Client: The target is a cyclic nucleotide-binding domain-containing protein from Pseudomonadota.

Target sequence: MDNPLFEYLKNSPIFSRLDPYMFQVVENSLHFKQLSPQEVLFTEGEHGDFMAFLLIGELSVIKYSPSGAEIKVGEIRAGESTGEMALLDLLTRSATIKAASLCALVTLSRADFERLLSDYPRIGVEMLRGLAIILSLNLRRTSEHLTRAVNA

Starting minibinder: HETRRERLERQALHQKQLILLYQWILRIVRRWLANGIDDPDRRRMMIRIAAALLAKAQARYAELMGLLA

Predicted structure:
């Protein structure tokens, strides 16, 4: 397969179970986006309706203190994704995501994901399985971080 | 355990994937710039950055291929 985007993205759990034909369908729902340094991808507390896959650059995960000060609580590097919970639930964004550098990324909207689930349920099942893996890995990382913080 | 050769081959494959990705990004952004889509300064900046990343990946790939020869 000569699809550079697929060859790169297939290492992500969301796409790793797709064959090239399935990805060709999904690719129609992926939209290229660019962020300048300090540009906000989405804000804590707003209703989320897309996820993103970072291709170039670095994103900062920000929460705001009660006084309004920015607290960097994590980062997202090229090859990683963010905002995937917006595909699964109707809850608000749990953090602000801000570009630390010039970024290139692709987005997948909830509406397009719902259309994939409806029109291409086999593809949707494989992507849902991948999303579950990402959430499982995130939960394990959060639990490990909490354990170290409690024992410090 | 991964041997030295297997590690170099894995690293070379990764650089090859980056080369293809950066070439793809450049095609998109150059087309957007040519068609006047969005802010041309943002497009030129992304072209500059992606081209630099492409050159770095190509140089690293050539180095790894030399080590494998």
């Amino acid at each position: 397969m000569d699809n550079p985007l697929f060859e790169y993205l297939k290492n992500s759990p969301i796409f790793s179970r797709l064959d090239p034909y399935m990805f060709q369908v999904v690719e129609n729902s992926l939209h290229f986006k660019q962020l300048s340094p300090q540009e906000v991808l989405f804000t804590e507390g707003e209703h989320g309706d897309f996820m993103a896959f970072l291709l170039i650059g670095e994103l900062s995960v920000i929460k705001y203190s009660p006084s309004g000060a920015e607290i960097k609580v994590g980062e997202i590097r090229a090859g990683e994704s963010t905002g995937e919970m917006a595909l699964l639930d109707l809850l608000t964004r749990s953090a602000t995501i801000k570009a630390a550098s010039l970024c290139a990324l692709v987005t997948l909207s909830r509406a397009d994901f719902e259309r994939l689930l409806s029109d291409y349920p086999r593809i949707g099942v494989e992507m849902l399985r991948g999303l579950a893996i990402i959430l499982s890995l995130n939960l394990r990382r959060t639990s490990e971080h909490l354990t170290r913080a409690v024992n410090a | 355990h991964e041997t030295r050769r297997e590690r170099l081959e894995r690293q070379a494959l990764h650089q090859k994937q980056l080369i293809l990705l950066y070439q793809w990004i450049l095609r998109i952004v150059r087309r957007w710039l040519a068609n006047g889509i969005d802010d041309p300064d943002r497009r030129r900046m992304m072209i500059r950055i992606a081209a630099a990343l492409l050159a770095k990946a190509q140089a690293r790939y050539a180095e790894l291929m030399g080590l494998l020869a």

Consultant: Every structure and binding outcome here is a computed prediction, not a measurement.

Client: Would ordering the binder with Ile25 to Leu give me a better one?

Consultant: No, a worse one is predicted. Leucine moves the branch point of this hydrophobic side chain in helix 1, but neither version docks convincingly, so contacts cannot explain the drop. The starting design remains the current lead.

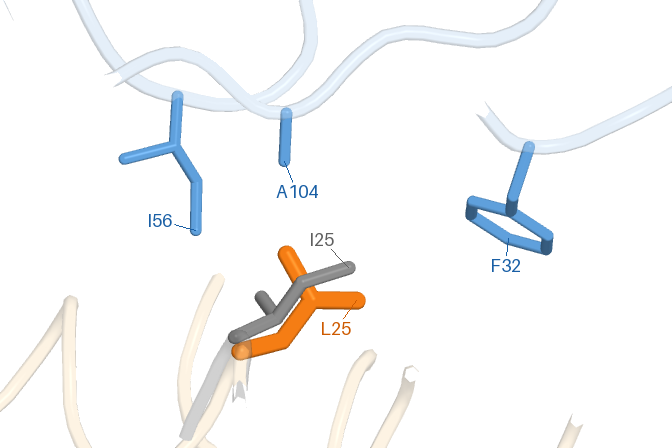
Ile25 to Leu near target Phe32, Ile56 and Ala104, with the old binder laid onto the new pose, the old side chain gray, the new one orange and target residues blue. Each close-up shows one of several predicted models, with close polar atoms joined by dashes; the text follows the consensus of the predictions, so the two can differ.

Client: In your view, does Met45 to Val make the binder stick better?

Consultant: No, predicted binding stays roughly where it is. A short, branched side chain replaces a flexible one in helix 2, and the binder's placement remains uncertain. Methionine stays.

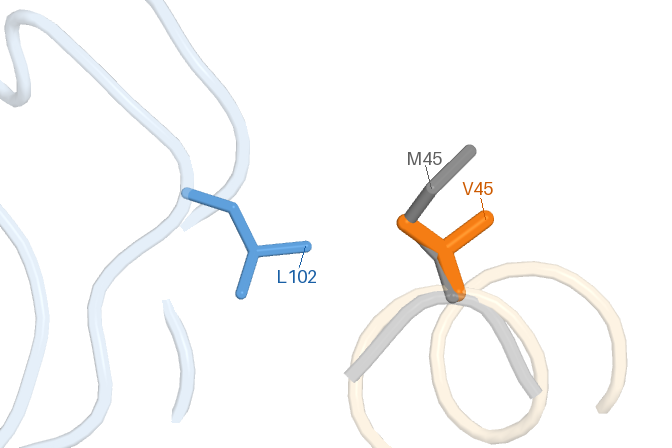
Met45 to Val, shown with target Leu102.

Client: Suppose the next round introduces Leu53 to Lys. What happens to binding?

Consultant: It is predicted to improve, making this the current lead. The previously unsettled binder now has a credible pose, with its Lys53, in helix 2, against target Ile56. Lysine's carbon chain may cover that hydrophobic residue while its charged tip stays in water.

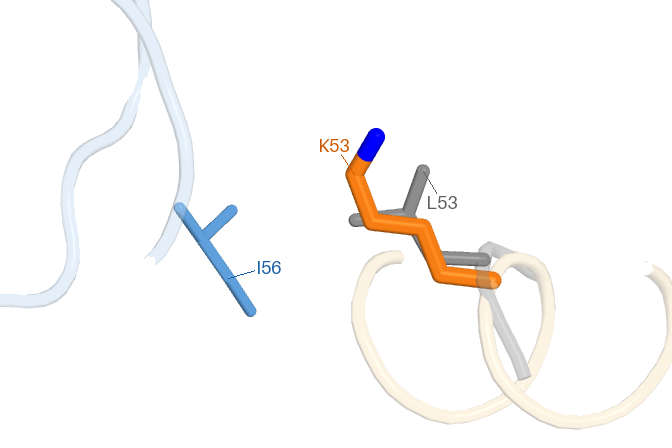
Leu53 to Lys, shown with target Ile56.

Client: Does Leu20 to Arg make this a better binder?

Consultant: Yes, by prediction it does. Leucine at this helix 1 position rests on target Pro4. Arginine keeps that contact and also reaches target Glu7, packing against it and forming a salt bridge, which plausibly explains the gain. The current lead now carries Arg20 and Lys53.

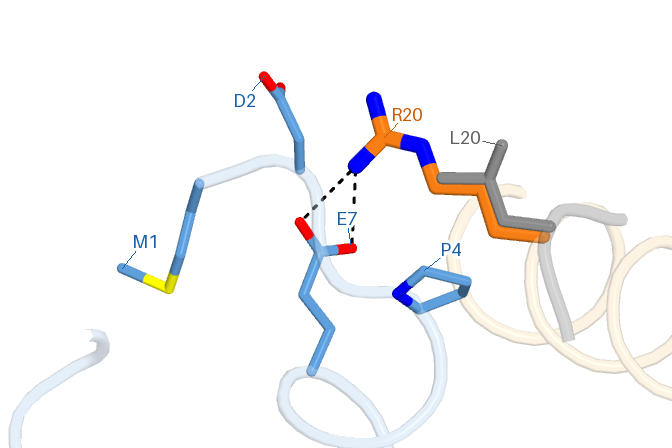
Leu20 to Arg, shown with target Met1, Asp2, Pro4 and Glu7.

Client: Frankly, is Tyr22 to Arg bad news for binding?

Consultant: Yes, predicted binding suffers badly. The tyrosine in helix 1 lies against target Ile56, whereas the arginine variant has no reliable pose. A charged group is probably a poor substitute for a ring on that nonpolar surface. Tyrosine stays.

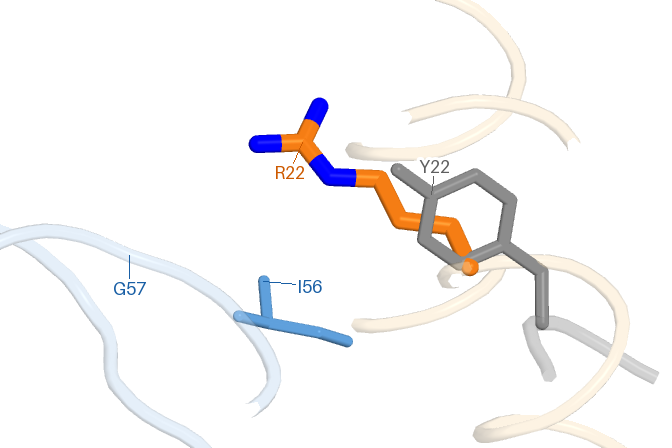
Tyr22 to Arg, shown with target Ile56 and Gly57.

Client: Would ordering Ile28 to Trp get me a better binder than the current lead?

Consultant: No, a far worse one is expected. Binder Ile28, in helix 1, sits against target Phe32, and with tryptophan the docking becomes uncertain. The double ring may be too large for that space, so isoleucine stays.

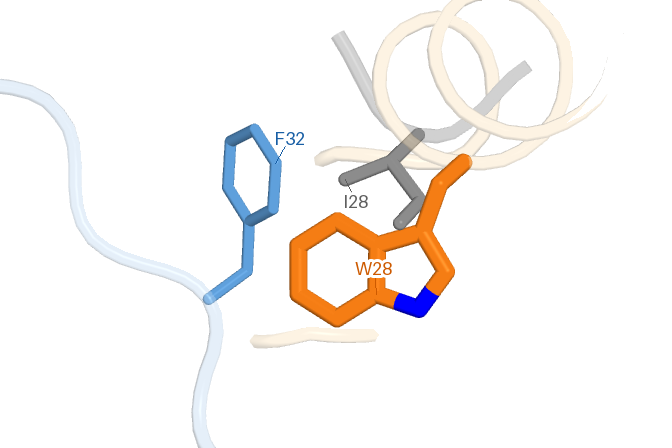
Ile28 to Trp, shown with target Phe32.

Client: Next on my panel is Lys53 to Arg. Does it make the binder stick better?

Consultant: No, modelled binding is far worse. Both side chains touch target Ile56, but elsewhere binder Arg42 loses its hydrogen bond to target Ser36. The broader arginine tip may shift helix 2, though the contacts hardly explain so large a drop. Lysine stays.

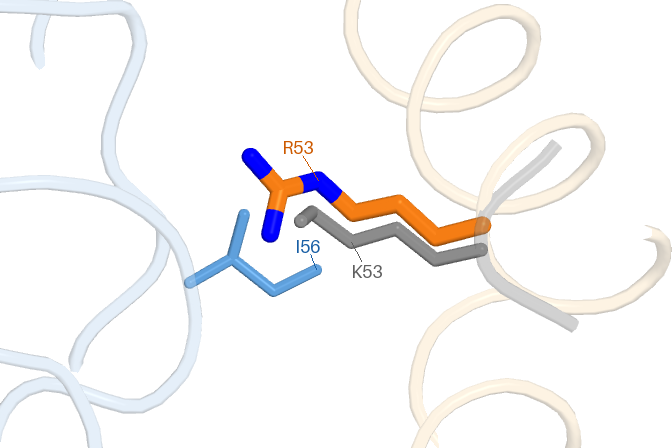
Lys53 to Arg, shown with target Ile56.

Client: Suppose Leu21 to Phe goes in. What happens to binding?

Consultant: It is predicted to weaken sharply. From helix 1, the leucine contacts target Tyr8 and Leu55; with phenylalanine, no dependable placement emerges. Both are hydrophobic, so the ring's size or shape is the likely problem. The change is dropped.

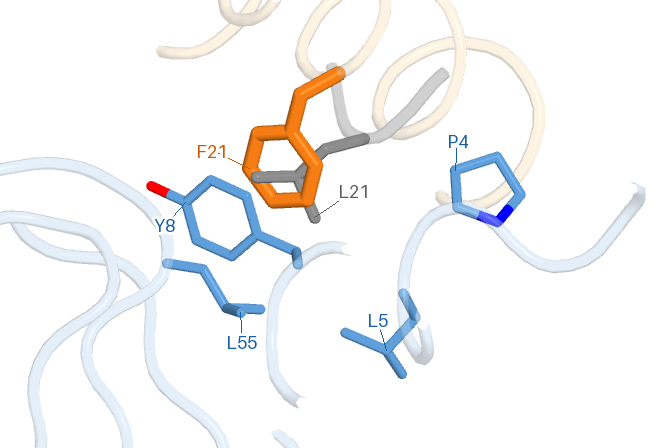
Leu21 to Phe, shown with target Pro4, Leu5, Tyr8 and Leu55.

Client: Does Tyr22 to Phe make it a better binder?

Consultant: No, a worse one, as computed. The ring still meets target Ile56, but binder Leu21 leaves target Leu55. Target Gln34 also loses its backbone hydrogen bond with binder Arg42 and its hydrogen bond with binder Arg43. Only a hydroxyl is removed, which suggests that it influences how the whole binder sits. Tyrosine stays.

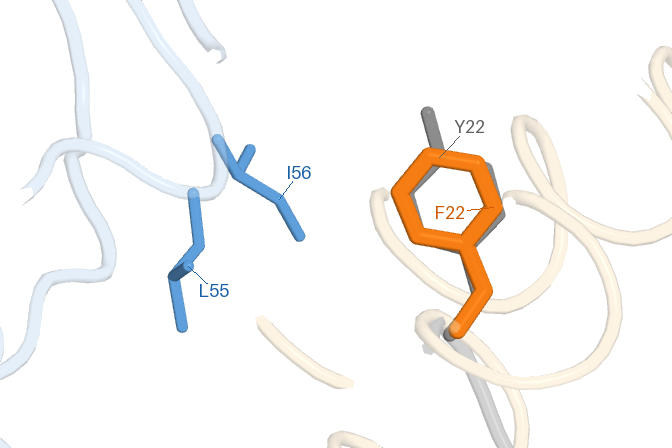
Tyr22 to Phe, shown with target Leu55 and Ile56.

Client: Honestly, is Ile25 to Leu bad news now that the binder carries Arg20 and Lys53?

Consultant: Yes, predicted binding falls steeply. Isoleucine contacts target Phe32, Leu55 and Ile56, while leucine trades Leu55 for target Ala104. Binder Trp32 gains contact with target Gln34, but binder Leu21 loses target Leu55, binder Trp24 loses target Phe32, and binder Arg43 loses its hydrogen bond to Gln34. Moving a branch point seems to disturb the surrounding fit, so isoleucine stays.

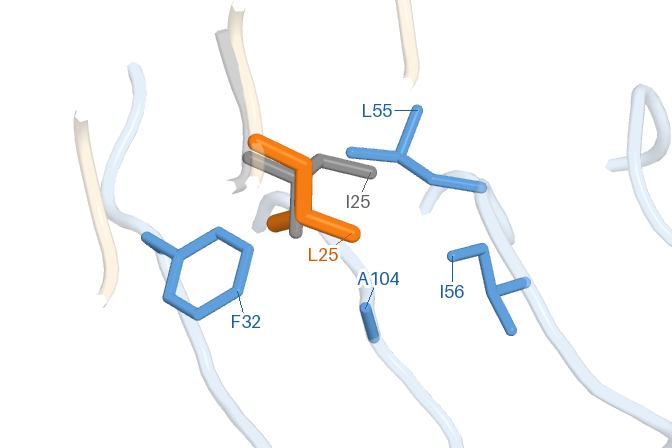
Ile25 to Leu, shown with target Phe32, Leu55, Ile56 and Ala104.

Client: Would ordering Lys53 to Glu give me a better binder?

Consultant: No, the prediction is a worse one. Lysine's contact with target Ile56 goes, glutamate finds no lasting partner, and binder Arg42 loses its hydrogen bond to target Ser36. Charge alone cannot explain this position, since positive arginine fares worse still. Lysine's long, slender shape may matter, and it stays.

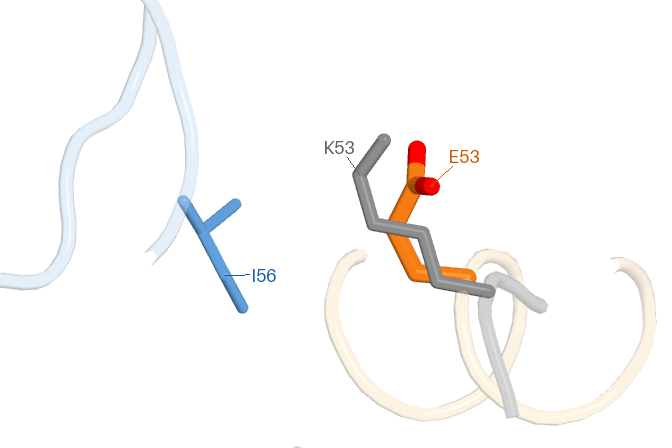
Lys53 to Glu, shown with target Ile56.

Client: What is your view of Tyr22 to Trp? Does the binder stick better?

Consultant: No, computed binding is much worse. Tyrosine fits against target Ile56, but tryptophan leaves the binder without a convincing pose. Being aromatic is apparently not enough, and the larger ring may not fit. The current lead stands.

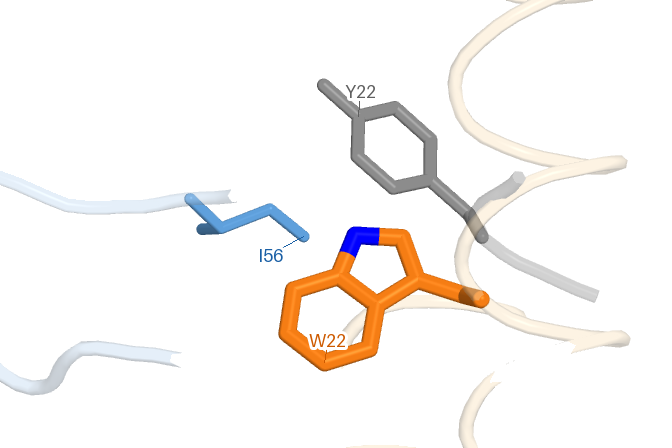
Tyr22 to Trp, shown with target Ile56.

Client: Suppose this round brings Gln17 to Tyr. How does binding respond?

Consultant: It is expected to weaken greatly. The glutamine in helix 1 only grazes target Glu7 and Asn11, yet tyrosine makes the docking unreliable. Such light contacts do not explain the loss, though the ring might crowd the edge of the site. Glutamine stays.

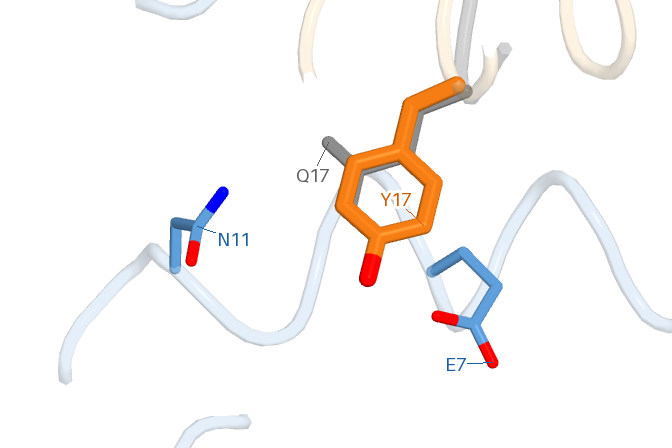
Gln17 to Tyr, shown with target Glu7 and Asn11.

Client: Does Val29 to Tyr make a better binder?

Consultant: No, a far worse one is predicted. The small valine in helix 1 tucks against target Phe32, and the tyrosine variant cannot be placed with confidence. As at binder position 28, there seems to be little room for a ring. Valine stays.

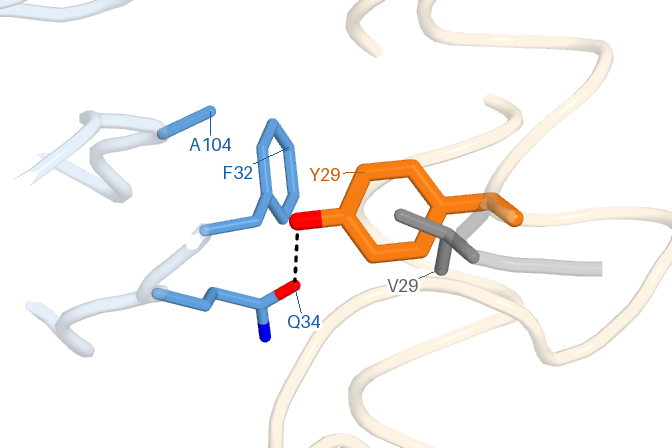
Val29 to Tyr, shown with target Phe32, Gln34 and Ala104.

Client: Straight answer, is Tyr22 to Met bad news for binding?

Consultant: Yes, modelled binding suffers. Methionine still reaches target Ile56, but the losses match those with phenylalanine: binder Leu21 leaves target Leu55, and binder Arg42 and Arg43 lose their hydrogen bonds with target Gln34. Covering Ile56 appears to be only part of tyrosine's role, and it stays.

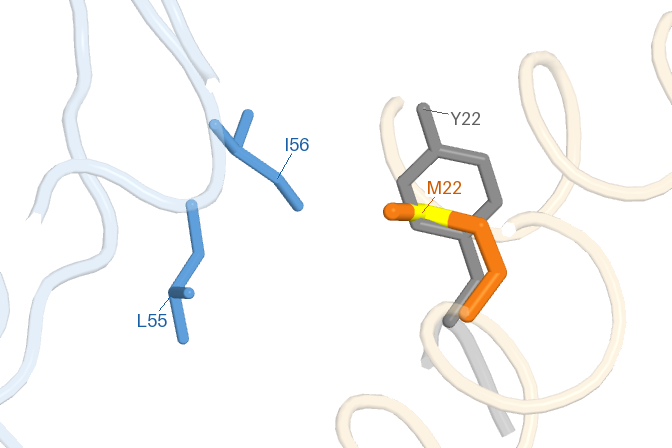
Tyr22 to Met, shown with target Leu55 and Ile56.

Client: Would ordering Arg43 to Asn give me a better binder than I have now?

Consultant: Yes, a far better one is predicted, and it becomes the current lead. Both residues hydrogen-bond to target Gln34 from helix 2. With asparagine, binder Asp38 in the loop also bonds to Gln34 and binder Met46 gains contact with target Ile56, while the backbone hydrogen bond between binder Arg42 and Gln34 disappears. The shorter, neutral side chain may let its neighbours settle more snugly.

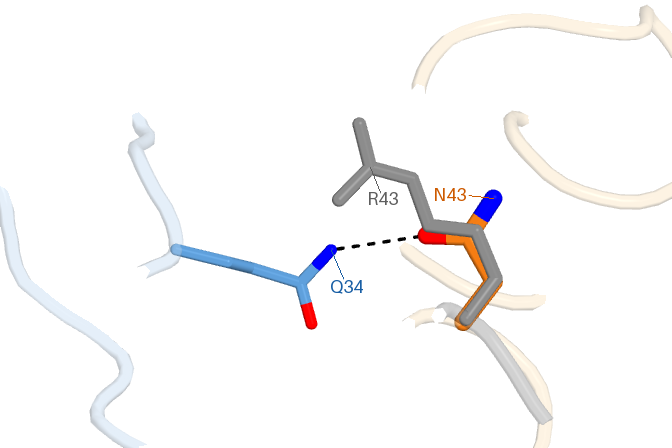
Arg43 to Asn, shown with target Gln34.

Client: Which design ranks highest overall?

Consultant: The one combining Leu20 to Arg, Arg43 to Asn and Leu53 to Lys. It has a confidently modelled interface and is predicted to bind far better than the start.

Its sequence: HETRRERLERQALHQKQLIRLYQWILRIVRRWLANGIDDPDRNRMMIRIAAAKLAKAQARYAELMGLLA

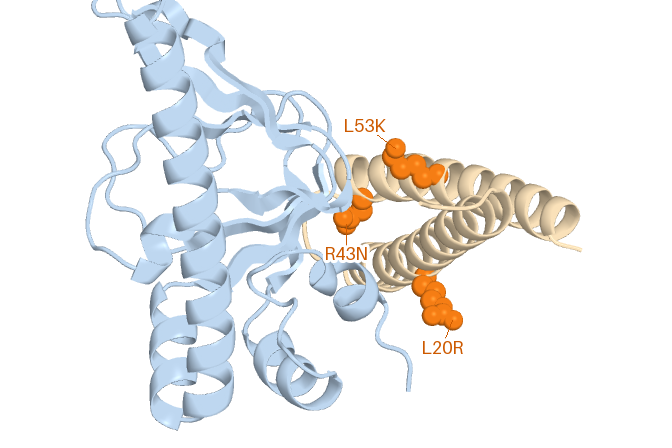
The whole final complex, with the target pale blue, the binder pale orange and the changed side chains Arg20, Asn43 and Lys53 as orange spheres.

Client: What does this target want from a binder?

Consultant: The predictions favor a closely fitted hydrophobic core. On binder helix 1, Ile25 spans target Phe32, Leu55 and Ile56, while binder Trp24, Ile28, Val29 and Trp32 gather around Phe32. Binder Leu18 and Leu21 cover target Tyr8, and binder Tyr22 meets target Ile56. From helix 2, Met45, Met46 and Ile49 lie against target Leu102, with Met46 also reaching target Ile56, Cys103 and Ala104.

Around that core, they favor particular polar side chains. Arginine at binder position 20 can reach an acidic partner, target Glu7 at first and target Asp2 in the final model. A short amide at binder position 43 joins binder Asp38 in hydrogen bonding to target Gln34. Binder Arg42 bonds to target Ser36 and forms a salt bridge with target Glu39, although no round tests it directly. At binder position 53, lysine outranks leucine, arginine and glutamate.

They disfavor larger aromatic residues at binder positions 17, 21, 28 and 29, and every replacement tried for Tyr22. Even conservative changes such as Ile25 to Leu and Lys53 to Arg cost predicted binding, so preserving a side chain's chemical class appears insufficient unless its shape also fits.